# A minibinder for a YbjN domain-containing protein

The target was a YbjN domain-containing protein from Robiginitomaculum sp.

Target sequence: MNLEPKLEIDLETSSTWEDPLDEVEQFLSEEQIPFERPSETEIQFSVTGTWCEYPMWFRWLAGPALLQVGLGIDTRVPENRRSDVADLVVQINERLLVGHFDMWSGDRTLVFRHGQLFEAGQAIREPLIRKMSAAATEAAEYLVPALNFLLWSDKTVNQAVEAAMFDTVGEA

Starting binder: SVDAKELIKKMTLEQKRQFNVLGRIYQSDDPEAKKIIKKALFNPDGRVEESLRLIEEESKVLKKKFPHFFKEIEQ

This is the structural model for those sequences.
């Protein structure tokens, strides 16, 4: 059996993916954002938003050639509010152009995710990574105030979403 | 109740950070914190300027009791 790492992989066409997370590191370094790299396929960092710090990550999945961005919402949804928060998530997602929120079933936390698929020979470039990070943080900037109004004030789901998403919701 | 859109519109950056911290404390499993926040912030008169004042006042009170929640906004 032949075990060389390049045996069935076209190294010339994969040179743009030799380490796609290098471009993520370049982005974070240019923004002076500290990060951790727990593996060859994941980078973790935080972004300062208007409302709070957002924990974020990028992941590279070589099989499908997929670059993912994720962002966690550091609020645990109470079990008796699960249905209202699910409705909130659906309404926020309707208005997002990129990505979506899900409720993580194990701990009832909200997570934003978005992924970009690549074809062989496509370059992964810092401007795309910057746009993916911005999409996640912009989505969180809408969700966080809506979630707070839903959970600790007397607002309905519709009122909370309306308050958080000023002016134009035309894309929804 | 307060007009949430007008409240968000009038919040300073510091008040937005405080508002999120209060929301996290309210949604925690700490029943004493819930009592303090509910008493002060679910004011039936609900005027925007009063809500802004309460956000700042309750942040001062709760920072003394729960300083770890305010760590990220002490920059």
């Amino acid at each position: 059996m032949n075990l060389e790492p390049k045996l069935e992989i076209d190294l010339e066409t994969s040179s743009t993916w030799e380490d796609p997370l290098d471009e993520v590191e370049q982005f974070l370094s240019e923004e002076q954002i500290p990060f951790e790299r727990p593996s060859e396929t994941e980078i973790q960092f935080s972004v300062t938003g208007t409302w709070c710090e957002y924990p974020m990550w990028f992941r590279w999945l070589a099989g499908p050639a997929l670059l993912q961005v994720g962002l966690g919402i550091d609020t645990r949804v109470p079990e008796n509010r699960r249905s209202d928060v699910a409705d909130l998530v659906v309404q926020i997602n309707e208005r997002l152009l990129v990505g979506h929120f899900d409720m993580w079933s194990g701990d009832r936390t909200l997570v934003f995710r978005h992924g970009q698929l690549f074809e062989a020979g496509q370059a992964i470039r810092e401007p795309l990574i910057r746009k993916m990070s911005a999409a996640a943080t912009e989505a969180a900037e809408y969700l966080v105030p809506a979630l707070n109004f839903l959970l600790w004030s007397d607002k309905t789901v519709n009122q909370a979403v309306e308050a958080a998403m000023f002016d134009t919701v035309g894309e929804a | 109740s307060v007009d949430a859109k007008e409240l968000i519109k009038k919040m300073t950056l510091e008040q937005k950070r405080q508002f999120n911290v209060l929301g996290r404390i309210y949604q925690s499993d700490d029943p004493e914190a819930k009592k303090i926040i509910k008493k002060a912030l679910f004011n039936p008169d609900g005027r925007v300027e009063e809500s802004l004042r309460l956000i700042e006042e309750e942040s001062k009170v709760l920072k003394k009791k729960f300083p770890h929640f305010f760590k990220e906004i002490e920059q």

All structures and outcomes here were computed, and only experiments could confirm the effects on binding.

## Helix 2 and the loops

Let's begin with Lys16→Met, in the binder's second helix, which came out far behind the starting design in the prediction. The lysine had rested against the target's Thr50 and Trp51, whereas the mutant found no reliable placement. Methionine is similarly long but uncharged, so the charged tip may have mattered, although no salt bridge had been seen.

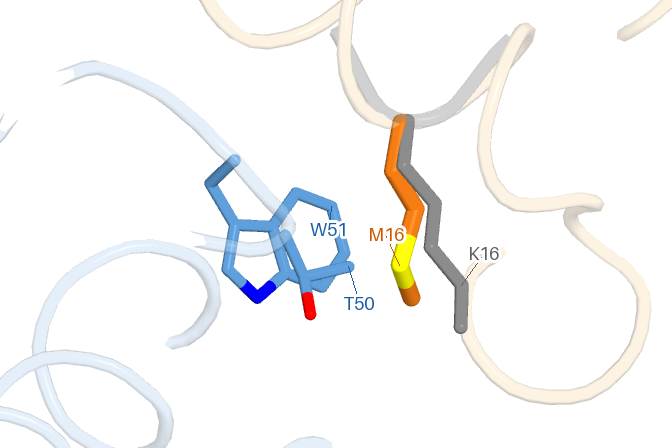
Lys16→Met overlaid on the earlier pose, with the old side chain gray, the new one orange and the target's Thr50 and Trp51 blue. Throughout, dashed lines are the polar contacts of just the one model drawn; some don't hold up in repeat predictions, and the text doesn't count them.

Next, Val21→Ile with Phe42→Val came out ahead and became the incumbent, our design to beat. Position 21 made no lasting target contact either way. In the loop after helix 3, Phe42 had touched the target's Trp152 and Ser153; the smaller valine met Asp154, while the binder's Leu41 picked up Ser153. Perhaps less bulk let this corner settle, but neither mutation was tested alone.

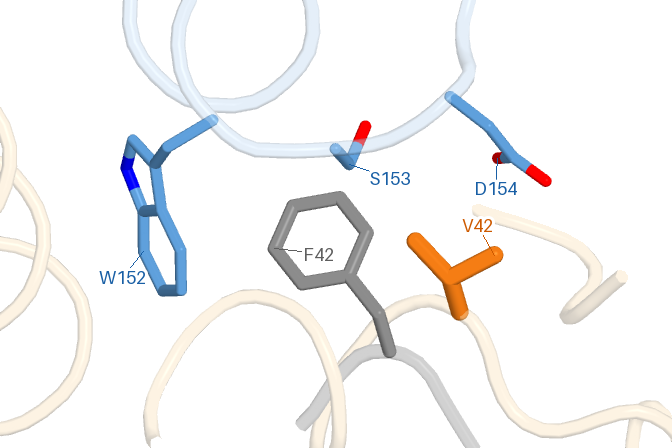
Phe42→Val beside the target's Trp152, Ser153 and Asp154.

Val2→Ala with Leu22→Phe fell behind that incumbent. Position 22, in helix 2, still touched the target's Trp152. But the binder's N-terminus let go: position 2 lost its backbone hydrogen bond to the target's Lys155, and Ser1 lost its bonds to Asp154 and Lys155. Binder Leu41 also left Ser153. Either the trimmed valine or the bulkier ring could have shifted the fit.

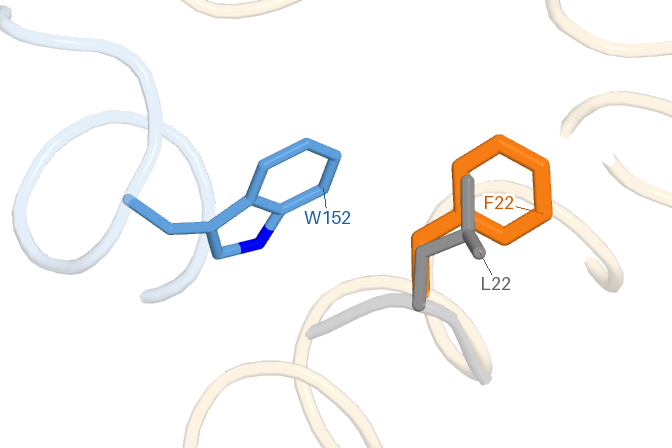
Leu22→Phe next to the target's Trp152.

## Helices 1, 2 and 4

The prediction put Leu7→Asn with Arg17→Asp far behind, with no dependable pose. Leu7, in helix 1, had covered the target's Phe149. Arg17, in helix 2, had lain against the target's Trp51 and hydrogen-bonded to the backbone of Gly49 and Thr50. Asparagine is a poor partner for a greasy ring, and aspartate is short and cannot donate those bonds, so both were plausible culprits.

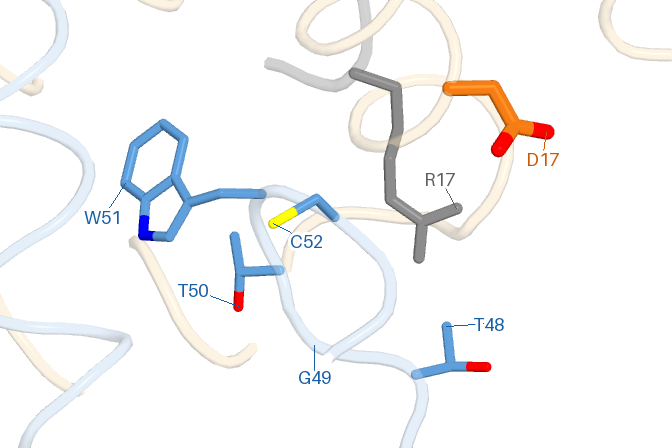
Arg17→Asp beside the target's Thr48, Gly49, Thr50, Trp51 and Cys52.

Val48→Thr, in the binder's fourth helix, came out ahead and was carried forward. Neither side chain stayed in touch with the target, though the binder's Asn20 gained a contact with the target's Val144. Swapping a methyl for a hydroxyl may have acted through the binder's own fold; the contacts don't really tell us.

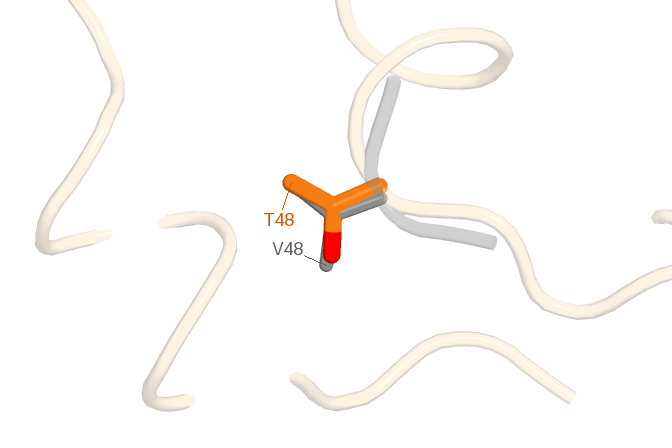
Val48→Thr in the binder, with no target residue near enough to draw.

With Lys5→Arg and Tyr26→Glu, the mutant landed far behind. In helix 1, arginine kept the lysine's contacts with the target's Ala163 and Phe166, and even added a hydrogen bond to the Glu162 backbone. In helix 2, glutamate still touched the target's Trp152, while binder Val42 lost Ser153. Setting a carboxylate against tryptophan, where an aromatic ring had been, might have been costly, but the pairing left that open.

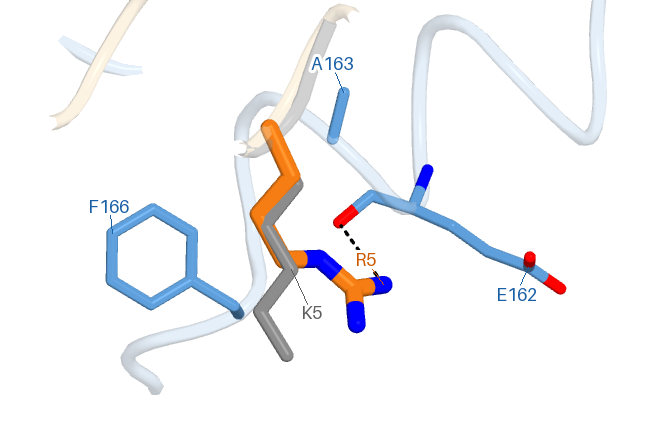
Lys5→Arg with the target's Glu162, Ala163 and Phe166.

## The middle and far end of helix 2

Gln27→Ile with Glu58→Ala moved ahead in the prediction and took over as incumbent. Glutamine had touched the target's Pro78 and Leu151; isoleucine kept Pro78 and traded Leu151 for Thr75. A branched hydrocarbon plausibly suited the proline ring and threonine methyl. Position 58, in helix 4, had no regular target contact before or after, yet we can't exclude it from the credit.

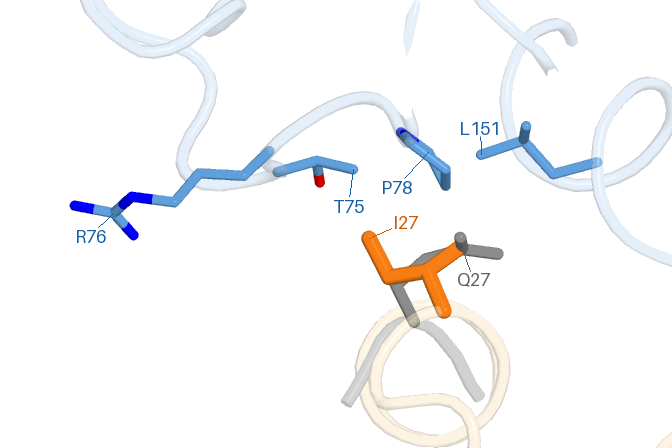
Gln27→Ile among the target's Thr75, Arg76, Pro78 and Leu151.

Asn20→Pro with Leu41→Pro finished far behind, and the model could not place it convincingly. Asn20 had hydrogen-bonded to the target's Asn148 while touching Trp51 and Val144. Leu41, in helix 3, had nestled against the target's Phe149, Trp152 and Ser153. Proline lacks the backbone NH a helix relies on, so these mutations probably disturbed the fold as well as the contacts.

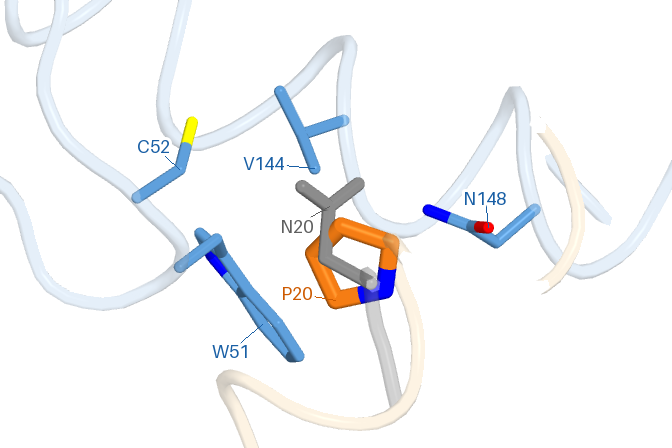
Asn20→Pro overlaid on the earlier pose, near the target's Trp51, Cys52, Val144 and Asn148.

Arg24→Asn came out about level, so the incumbent stayed. A salt bridge to the target's Asp74 gave way to a hydrogen bond with Thr75, and binder Ser1 lost its bond to Asp154. Apparently a neutral polar contact could stand in for the charge pair.

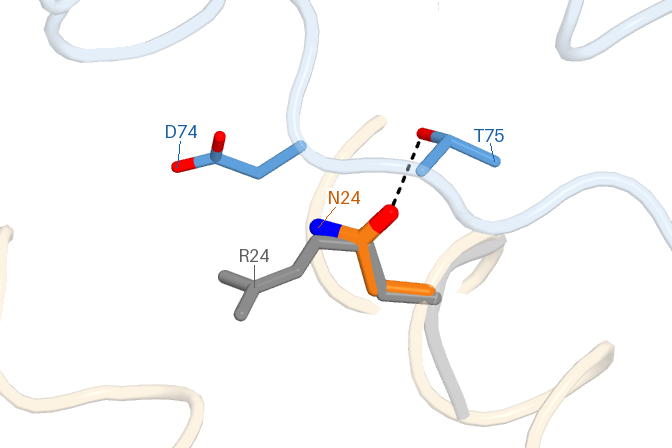
Arg24→Asn beside the target's Asp74 and Thr75.

Arg17→Lys also made little difference in the prediction and was not kept. Lysine held the hydrogen bond to the target's Gly49 backbone, but gave up the one to Thr50 and the contacts with Trp51 and Cys52. A long, positive donor reaching Gly49 seemed to be enough, something the earlier aspartate could not offer.

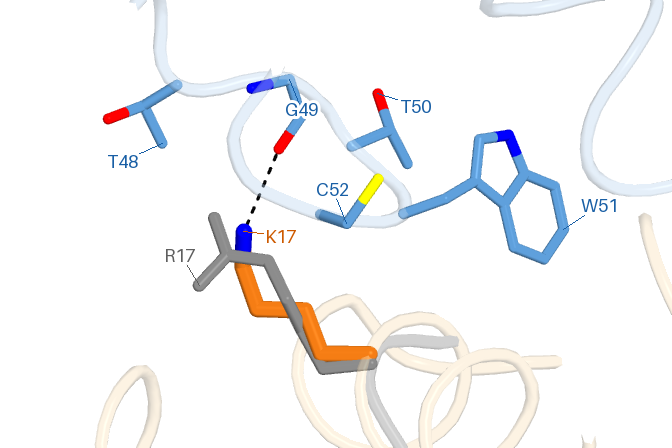
Arg17→Lys alongside the target's Thr48, Gly49, Thr50, Trp51 and Cys52.

## The N-terminus and the helix 2 face

Ser1→Met with Leu13→Lys came out far behind. Serine had hydrogen-bonded to the target's Asp154 and Lys155; methionine, with no hydroxyl, only grazed Lys155. Early in helix 2, lysine scarcely reached the target's Thr50, where leucine had sat. The binder gained contacts from Ile27 to Leu151 and from Glu72 to Cys52, but these apparently did not compensate.

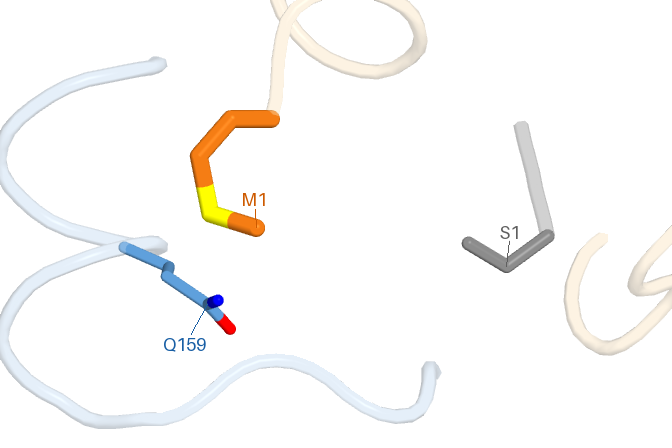
Ser1→Met near the target's Gln159, with the old binder superimposed on the new pose.

Asn20→Leu with Ile27→Leu trailed the incumbent by a wide margin. Leu20 kept the target's Trp51 and Val144 and added Cys52, but lost the hydrogen bond to Asn148, which bonded instead to the backbone of binder Phe19. Leu27 kept the target's Pro78 and swapped Thr75 for Leu151. The binder's Ser1, Lys16 and Val42 shed contacts too. As with proline, losing the amide at position 20 may have hurt, though neither mutant isolated it.

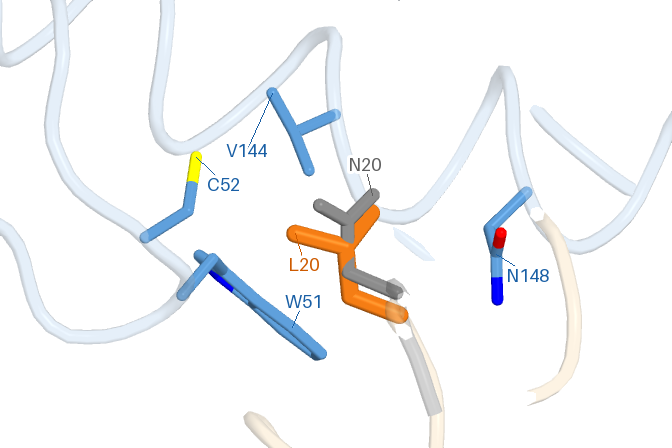
Asn20→Leu with the target's Trp51, Cys52, Val144 and Asn148.

## Around the target's aromatic rings

For Leu7→Tyr with Phe19→Ser, the prediction was far behind and gave no trustworthy pose. Phe19, in helix 2, had sat among the target's Trp51, Asn148, Phe149 and Trp152, and a small polar serine would likely leave a hole there. Tyrosine, like asparagine before it, also changed the shape and polarity that Leu7 had presented to Phe149.

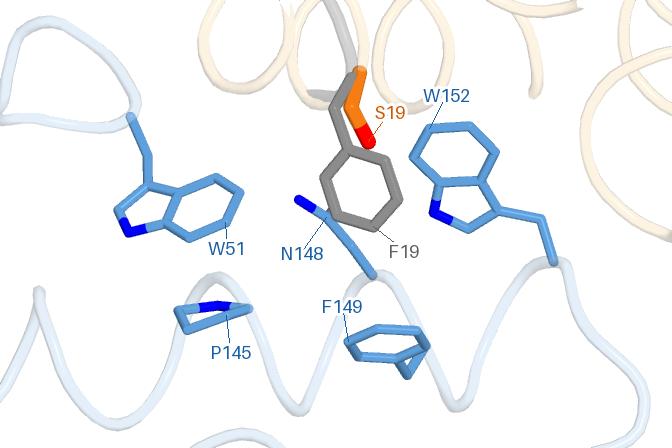
Phe19→Ser amid the target's Trp51, Pro145, Asn148, Phe149 and Trp152.

Ala4→Trp with Arg17→Thr dropped far behind, its position on the target unresolved. Ala4, in helix 1, had lain against the target's Phe149, where tryptophan may not have had room. Threonine, unlike arginine or lysine, was probably too short to reach the backbone of the target's Gly49. Either could account for the result.

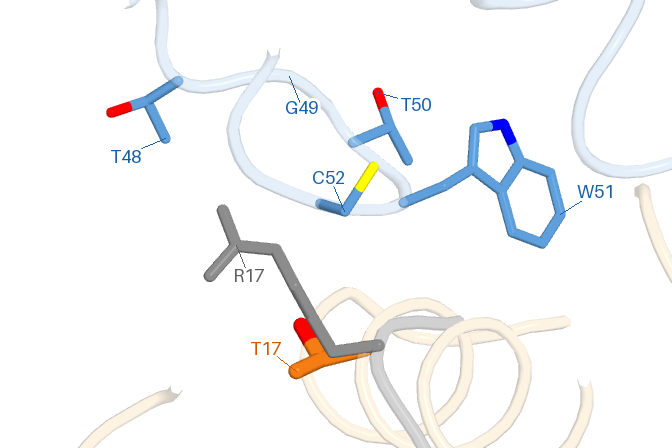
Arg17→Thr overlaid on the earlier pose, by the target's Thr48, Gly49, Thr50, Trp51 and Cys52.

Leu13→Asn with Leu22→Ile came out far behind in the prediction. Asparagine, like lysine earlier, only brushed the target's Thr50, hinting that position 13 preferred a nonpolar side chain. Isoleucine still met the target's Trp152, though its branching near the backbone suits helices less well. Elsewhere, binder Ser1 lost its hydrogen bond to Asp154, Arg17 its bond to Thr50, and Leu41 its contact with Phe149.

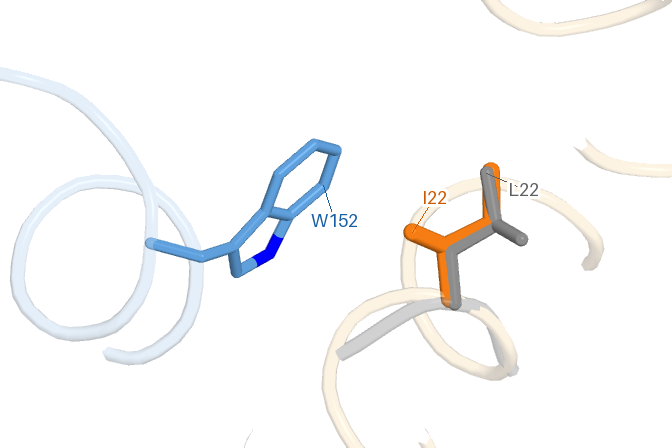
Leu22→Ile against the target's Trp152.

Lys5→Ser with Leu22→Glu ended up far behind, without a credible binding arrangement. Lysine had stretched along the target's Ala163 and Phe166, which serine could hardly span. Glutamate put a charge where leucine had met the target's Trp152. Both changes plausibly removed useful nonpolar surface.

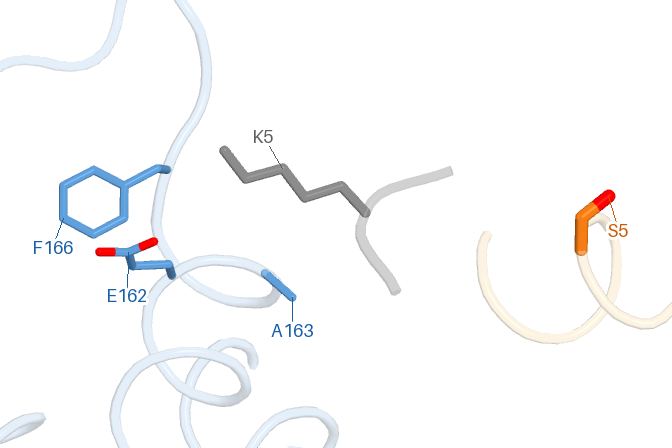
Lys5→Ser overlaid on the earlier pose, near the target's Glu162, Ala163 and Phe166.

## What the target wanted

The best design carried Val21→Ile, Gln27→Ile, Phe42→Val, Val48→Thr and Glu58→Ala. It came out far ahead of the start in the prediction, with a confidently modelled interface.

Final binder: SVDAKELIKKMTLEQKRQFNILGRIYISDDPEAKKIIKKALVNPDGRTEESLRLIEEASKVLKKKFPHFFKEIEQ

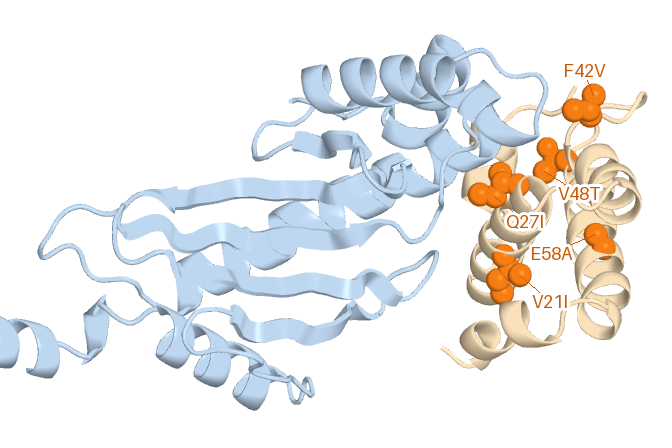
The final complex, with the target pale blue, the binder pale orange and the side chains changed from the start as orange spheres.

So what did the predictions favor? At the center, it was nonpolar cover for the target's Trp51, Phe149 and Trp152. The binder supplied this with aromatic Phe19 and Tyr26, small Ala4, and the aliphatic or sulfur-bearing Leu7, Ile8, Met11, Leu22, Ile37 and Leu41. Toward the edges, the favored design had leucine at 13, isoleucine at 27 and a compact valine at 42.

The predictions also favored well-placed polar groups: lysine at 16 by the target's Thr50 and Trp51, arginine or lysine at 17 reaching the Gly49 backbone, asparagine at 20 facing Asn148, and serine at 1 by Asp154 and Lys155. The long lysine at 5 lay along the target's Ala163 and Phe166. Position 24 accepted arginine or asparagine, and threonine at binder position 48 helped without a steady target contact.

They argued against prolines in the contacting helices, polar or acidic replacements facing the aromatic rings, extra bulk at 4, short side chains at 17 and methionine at 16. Only that last warning came from a lone mutation; the others rested on pairs, so hold them more loosely.